A short helix of mostly nonpolar side chains and threonines, flanked by loops, gives a binder few charges to pair with, so recognition has to come largely from shape and the occasional hydrogen bond. That was the problem facing a nanobody directed at the N-terminal helix of blasticidin-S deaminase from Actinomycetes.

Target sequence: MTTLSFVAATELAATLGDDPNHTVAAAALGLNGNIYAGVNNHHFNGGPCAELVVLGVAARAHAGNLATMVAVGDGGRGVISPCGRCRQVMLDQHPDICVLVPLDD

Starting nanobody: QVQLAETGGGLVQPGGARTLSCAASESFADAVLVGWYRQAPGKPRELVAEIIGRDIIRYGDSLKGRFTISRDNAANTVNLQMNNLAPEDTALYYCNAYYLPRKRIYEYWGQGTQVTVSS

A model of the two together, with the target as the first chain:
């Protein structure tokens, strides 16, 4: 259910402050019922997006299949769309994952 | 501590319509998520509709088109318009909301309002 991942990502995003290195939080809900969360590492040389950090956290925890994913920006920006790299990685690793995105689909 | 109160339940004829309303002791403009759930006897609680953030709306499976969620910030209510009601819509309907005071999430539920569609 996307509600649980949205709530977790939103709470984490609220802690980020005004830090240009860490501007997005993400969370995923596993089919096991657990939440995995993380924040991005922004860098022009391709630092990992929050979604990719979450995938690593989930893999470390042996989460198996993830049901939902959402990313929330800092400063009350709300839900943000995944970039192309994150979309591809998520679909390759979790083909049935449901990603919450703003104002579409 | 937020108090949520649902109104608008009752007995409805098949094919009928009804609007449920949820009032809150805090402004819904400060909520990060508001929603309606329902639970029929012997069934798990299920999502009916939710507003995520400002304007992202999700509906439970097969409910889109018949049910509409909206927020009325002037009245400080979150409303559920239900159309073309059928006996399978009979359930206890709950409002919920999530707030983020001081960067921590708190979840609140109302006590529920019963909707019964004649069988």
């Amino acid at each position: 259910m996307t509600t649980l991942s949205f709530v977790a990502a939103t709470e984490l995003a609220a802690t980020l402050g005004d830090d240009p290195n860490h501007t997005v939080a993400a969370a995923a809900l596993g089919l096991n019922g657990n939440i995995y969360a993380g924040v991005n590492n922004h860098h022009f040389n391709g630092g990992p997006c929050a979604e990719l950090v979450v995938l690593g956290v989930a893999a470390r925890a042996h989460a198996g299949n993830l049901a939902t994913m959402v990313a929330v920006g800092d400063g009350g920006r709300g839900v943000i769309s995944p970039c192309g790299r994150c979309r591809q990685v998520m679909l390759d690793q979790h083909p049935d994952i449901c990603v919450l995105v703003p104002l579409d689909d | 501590q937020v108090q949520l109160a649902e109104t608008g339940g009752g007995l409805v004829q098949p094919g009928g319509a009804r609007t449920l309303s949820c009032a809150a002791s805090e402004s819904f403009a400060d909520a990060v998520l508001v929603g309606w759930y329902r639970q029929a006897p012997g069934k798990p609680r299920e999502l009916v509709a939710e507003i995520i953030g400002r304007d992202i709306i999700r509906y439970g499976d097969s409910l889109k088109g018949r049910f509409t969620i909206s927020r009325d910030n002037a009245a400080n209510t979150v409303n559920l318009q239900m159309n073309n009601l059928a006996p399978e819509d009979t359930a206890l309907y709950y409002c919920n909301a999530y707030y983020l005071p001081r960067k921590r999430i708190y979840e609140y539920w109302g006590q529920g309002t019963q909707v019964t569609v004649s069988s």

Every structure and every effect of an edit described here was computed, and none was measured. Residues are numbered sequentially along each chain, without an antibody numbering scheme.

In the starting model, CDR1 and CDR3 lay along the target helix from T3 to A14, while CDR2 reached from the start of that helix to target loop residues V79, L100 and P102. Each mutant was made from, and compared with, the best design so far, called the reference.

The first edit, L100F, changed a CDR3 leucine that rested on target A14. All told, the mutant was predicted to bind far more weakly, and the starting design remained the reference. The mutant could not be placed reliably on the target, so its contacts were unknown. A rigid aromatic ring may have been too bulky for this end of the helix.

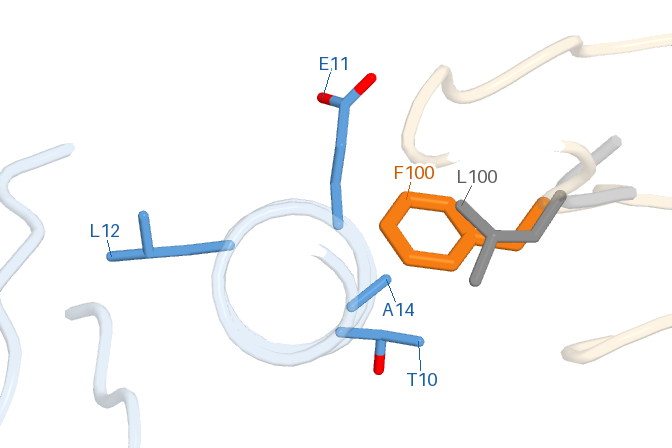
L100F laid onto the reference pose, with the old side chain in gray, the new one in orange and target T10, E11, L12 and A14 in blue. Each close-up shows one of several predicted models, with close polar atoms joined by dashes; some don't hold up in repeat predictions, and the text doesn't count them.

L33V shortened a CDR1 leucine that lay against target T3 and F6. In our computational screen, it was predicted to strengthen binding, and the mutant became the reference. Valine touched the same two residues, so the contacts alone did not explain the gain. One possibility is that a shorter side chain fitted more comfortably against the helix.

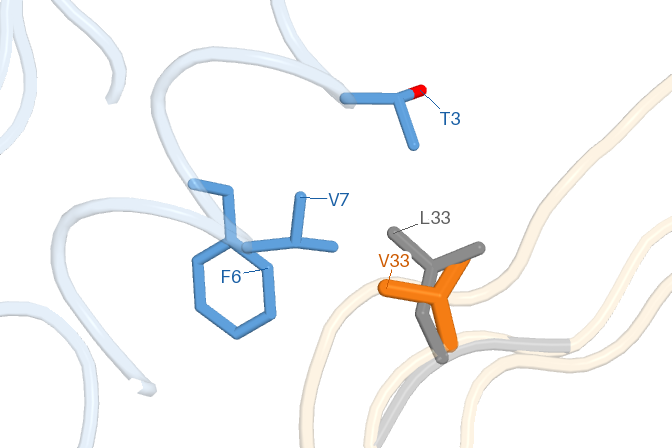
L33V beside target T3, F6 and V7.

In CDR2, I56F replaced an isoleucine that contacted target V79 and P102. The edit is worth a look because it impaired predicted binding, and it was dropped. Phenylalanine met target L100 instead of those two partners, while binder I52 lost its own contact with that leucine. The ring seems to have displaced a neighbor at the cost of its original packing.

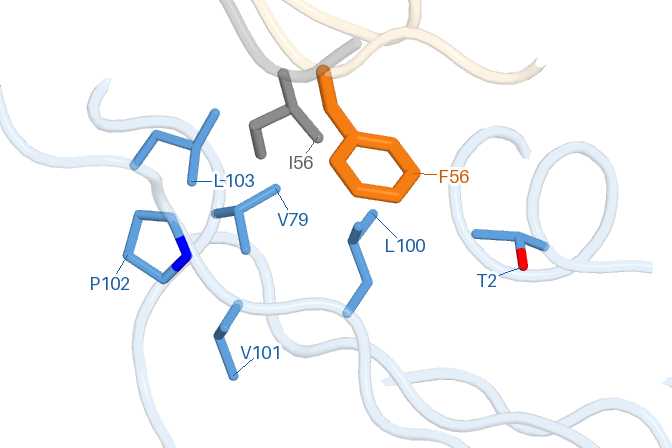
I56F with target T2, V79 and L100 through L103.

G53D put a side chain on a CDR2 glycine that only grazed target F6. Under this edit, modelled binding was better, and the reference now carried L33V/G53D. The aspartate packed against target F6, G78 and V79 and formed a hydrogen bond to the V79 backbone. Binder V32 also gained contact with target F6, and binder I56 with target L100. A short carboxylate can accept a hydrogen bond from a backbone amide, which plausibly anchored CDR2 and helped the nearby nonpolar groups settle.

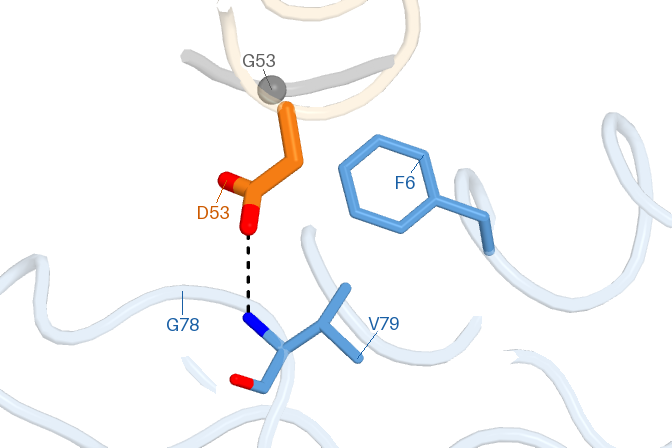
G53D next to target F6, G78 and V79.

Y98D exchanged a CDR3 tyrosine that covered target T3 and V7. Overall, this mutant was expected to bind much more weakly and was set aside. No dependable binding arrangement emerged. The likely cost was the loss of a broad ring, perhaps compounded by a charge placed beside a nonpolar valine.

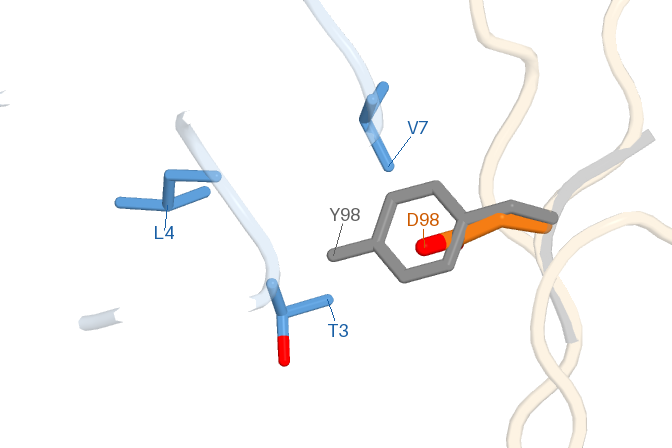
Y98D overlaid on the reference pose, with target T3, L4 and V7.

D55S altered a CDR2 aspartate that leaned on target L103. The screen predicted essentially unchanged binding, so the aspartate stayed. Serine only brushed the leucine, suggesting that neither this contact nor the negative charge contributed much.

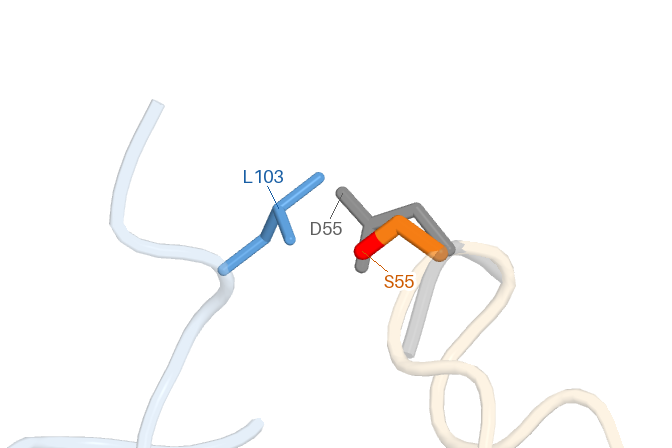
D55S alongside target L103.

D53F replaced the binder aspartate that contacted target F6, G78 and V79 and bonded to the V79 backbone. This case is instructive because predicted binding fell sharply, and the reference stood. Phenylalanine lay against target R77 and G78, without the hydrogen bond or the packing on F6 and V79, and binder I56 lost target L100. Extra nonpolar surface apparently could not substitute for a compact polar anchor.

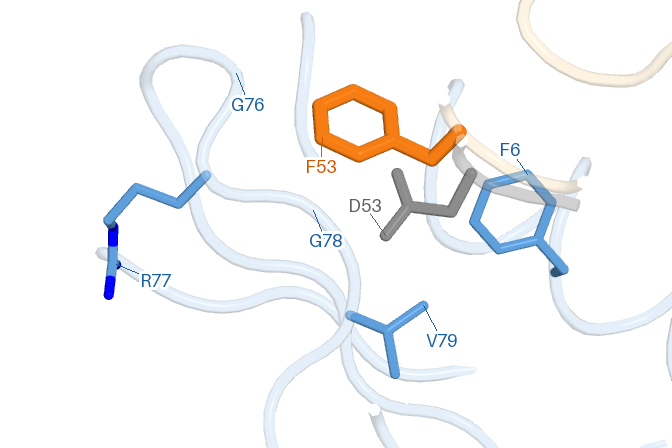
D53F with target F6 and G76 through V79.

D53E lengthened that same aspartate, the partner of the target V79 backbone, by one methylene. With this edit, computed binding was far worse, and aspartate was retained. The model found no convincing placement for the mutant. Since the charge was conserved, the position probably depended on how far the carboxylate reached and how much room it needed.

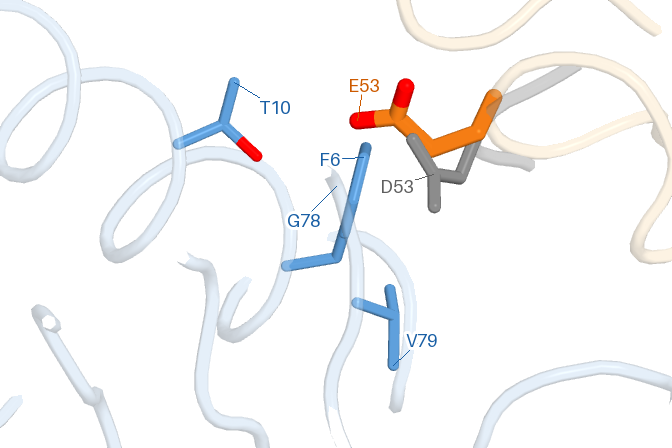
D53E superimposed on the reference pose, with target F6, T10, G78 and V79.

R104V changed a CDR3 arginine that made only glancing contact with target E11. On balance, the mutant was predicted to bind far more weakly and was discarded. Its position on the target was uncertain, and so faint an original contact hardly explained the loss. Arginine may have offered favorable charge near the glutamate, or a β-branched valine may have distorted the loop.

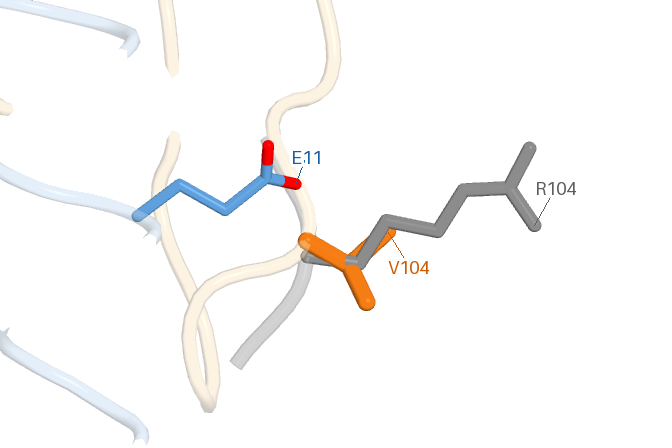
R104V laid onto the reference pose near target E11.

Y98L put leucine in place of the binder tyrosine lying over target T3 and V7. Our screen predicted much weaker binding, so tyrosine was kept. As with aspartate, no reliable complex was obtained. Hydrophobic character alone thus seemed insufficient, pointing to the size or flat shape of the tyrosine.

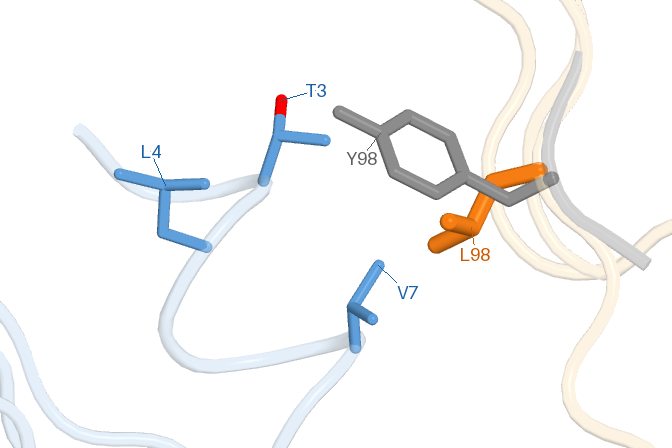
Y98L on the reference pose, with target T3, L4 and V7.

R104K substituted lysine for the binder arginine at the fringe of target E11. It merits attention because it did not appreciably move predicted binding, which left the reference in place. Lysine skimmed the glutamate just as arginine had. Set beside the valine mutant, this suggested a need for a long, flexible, positive side chain, although charge and shape were not separated.

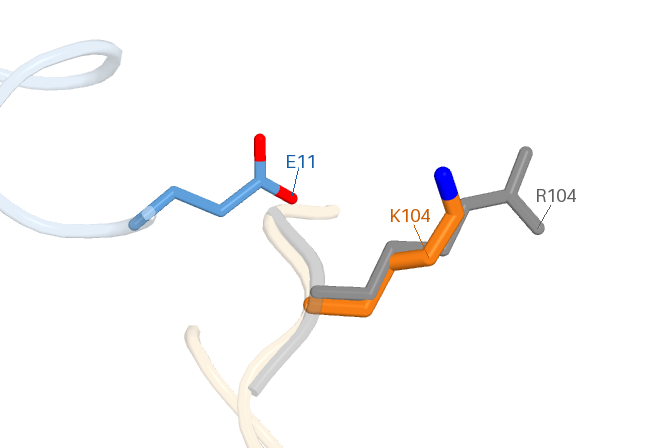
R104K near target E11.

R58I replaced a CDR2 arginine that rested against target T2. Under R58I, modelled binding was about the same, and the edit was not adopted. Isoleucine made only marginal contact with target T2 and L100, so the arginine's packing and charge were probably dispensable.

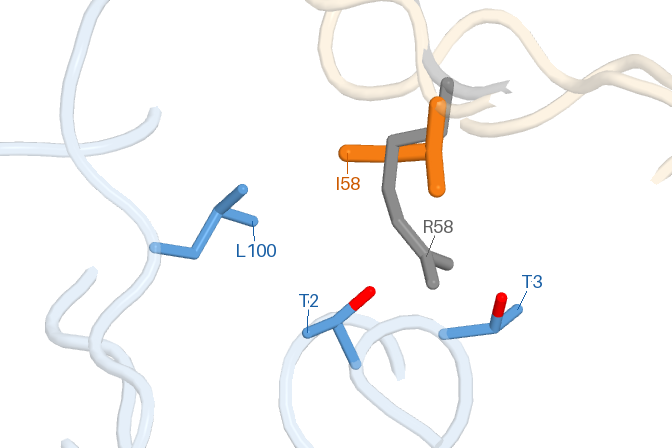
R58I with target T2, T3 and L100.

V32Y enlarged a CDR1 valine that touched target F6. In sum, the mutant was expected to bind far more weakly, and valine stayed. The prediction gave no trustworthy view of the new contacts. A large ring with a polar tip probably did not fit the space beside the target phenylalanine.

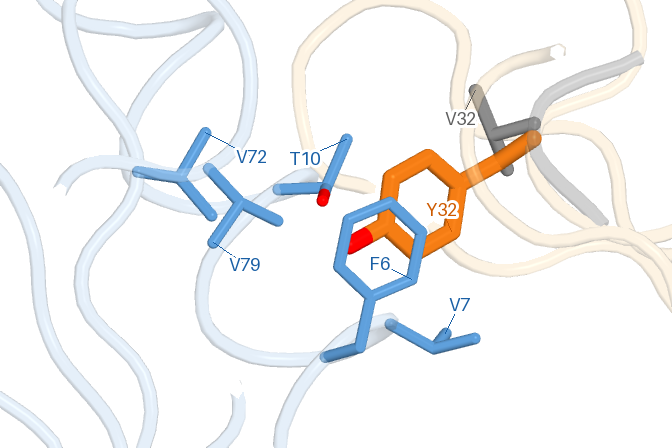
V32Y overlaid on the reference pose, with target F6, V7, T10, V72 and V79.

V33A trimmed the binder valine that contacted target T3 and F6. In the screen, it was predicted to leave binding roughly unchanged, and the reference kept valine. Alanine held on to target F6 but gave up T3. With both small residues faring better than the original leucine appeared to, modest size may have mattered more here than touching the threonine.

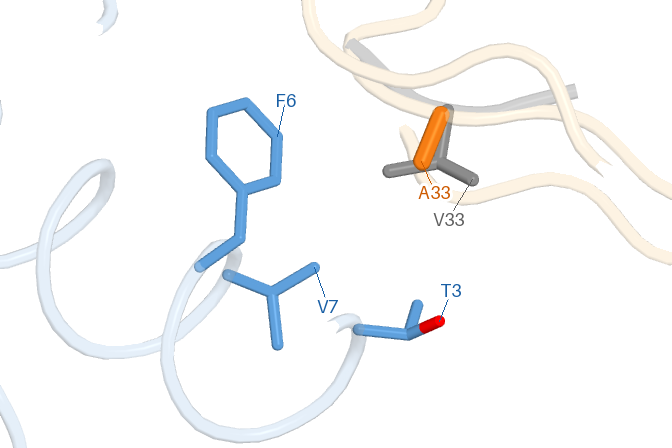
V33A beside target T3, F6 and V7.

V32I added one carbon to the other CDR1 valine that met target F6. The edit is informative because predicted binding hardly shifted, and it was not carried forward. Isoleucine reached target T10 as well as F6, while binder L100 gained target T10 and lost A14. These changes may have offset each other, and the position evidently had room for a small extension, though not for tyrosine.

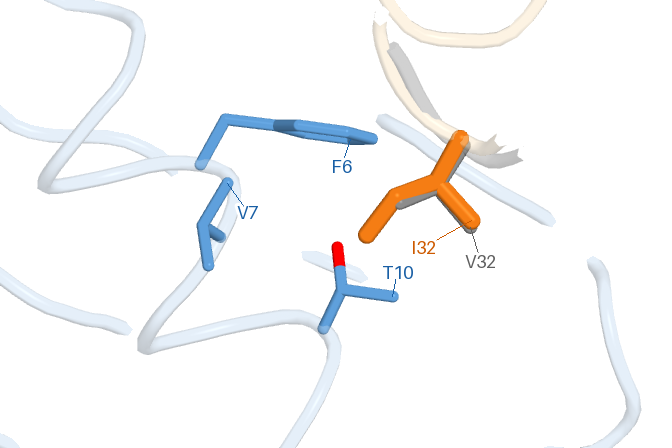
V32I with target F6, V7 and T10.

I56R exchanged the binder isoleucine that now sat against target V79 and L100. With arginine there, computed binding was far worse, and the reference was unchanged. The mutant had no well-defined position on the target. Pressing a long, charged group onto two aliphatic side chains would probably strip away its water without supplying a partner.

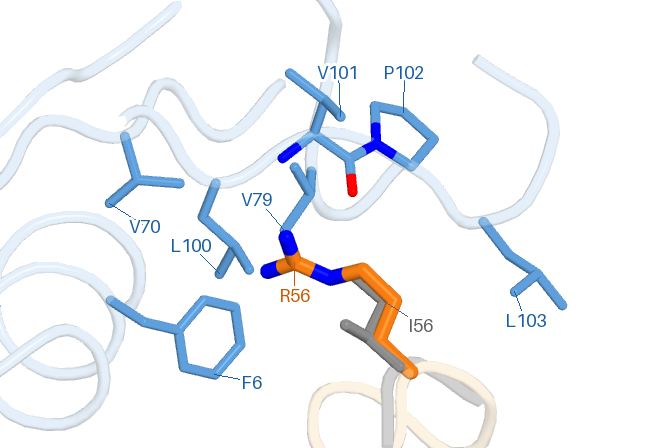
I56R superimposed on the reference pose, with target F6, V70, V79 and L100 through L103.

D53L placed leucine where the binder aspartate met target F6, G78 and V79. All told, this mutant was predicted to bind much more weakly and was rejected. It could not be positioned with confidence. Leucine branches much as aspartate does, but its side chain cannot accept a hydrogen bond, which supported the idea that the bond to the target V79 backbone mattered.

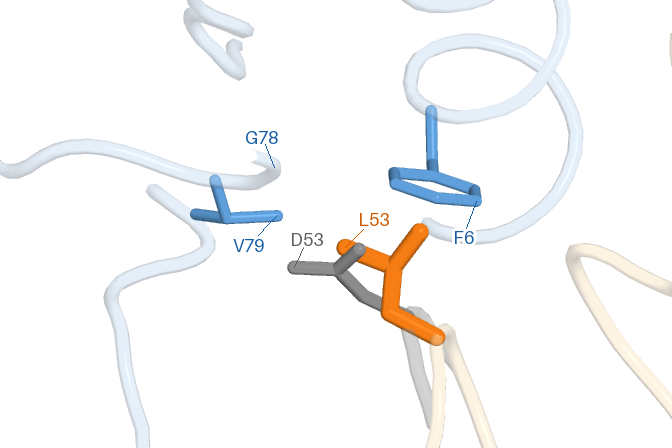
D53L on the reference pose, with target F6, G78 and V79.

I56V removed one carbon from the binder isoleucine in contact with target V79 and L100. Our screen predicted weaker binding, so isoleucine remained. Valine lost target V79 and only grazed L100, V101 and L103, suggesting that it had suitable chemistry but too little reach.

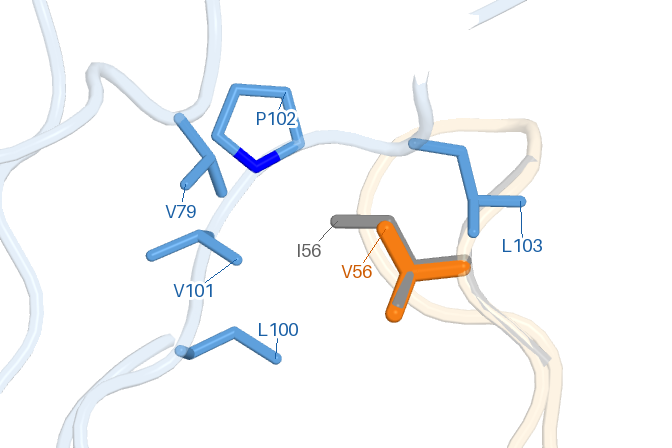
I56V with target V79 and L100 through L103.

The best design overall was L33V/G53D. It was predicted to bind far better than the starting nanobody, although confidence in its modelled interface was only moderate.

Final nanobody: QVQLAETGGGLVQPGGARTLSCAASESFADAVVVGWYRQAPGKPRELVAEIIDRDIIRYGDSLKGRFTISRDNAANTVNLQMNNLAPEDTALYYCNAYYLPRKRIYEYWGQGTQVTVSS

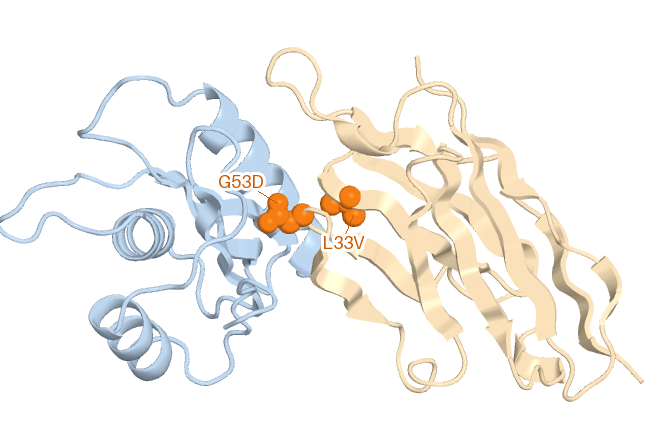
The whole final complex, with the target in pale blue, the binder in pale orange and the L33V/G53D side chains as orange spheres.

For this target, the predictions favor closely fitted nonpolar packing around F6, V79 and L100, secured by a short polar anchor. That anchor was binder D53, hydrogen-bonded to the target V79 backbone, where glutamate, leucine and phenylalanine all fared far worse. Around it, the predictions favor isoleucine at binder position 56, valine or isoleucine at 32, and valine or alanine at 33. Along the helix, they favor tyrosine at binder position 98 over target T3 and V7, leucine at binder position 100 near target A14, and arginine or lysine at binder position 104.

Binder positions 55 and 58 each tolerated the one replacement tried. Other modelled contacts went untested, including the packing of binder I52 and the hydrogen bonds from binder E50 to target T3 and from the binder I105 backbone to target E11. Within the binder, the predictions argue against aromatic rings at 32, 53, 56 and 100, arginine or a shortened side chain at 56, valine at 104, and giving up the tyrosine at 98.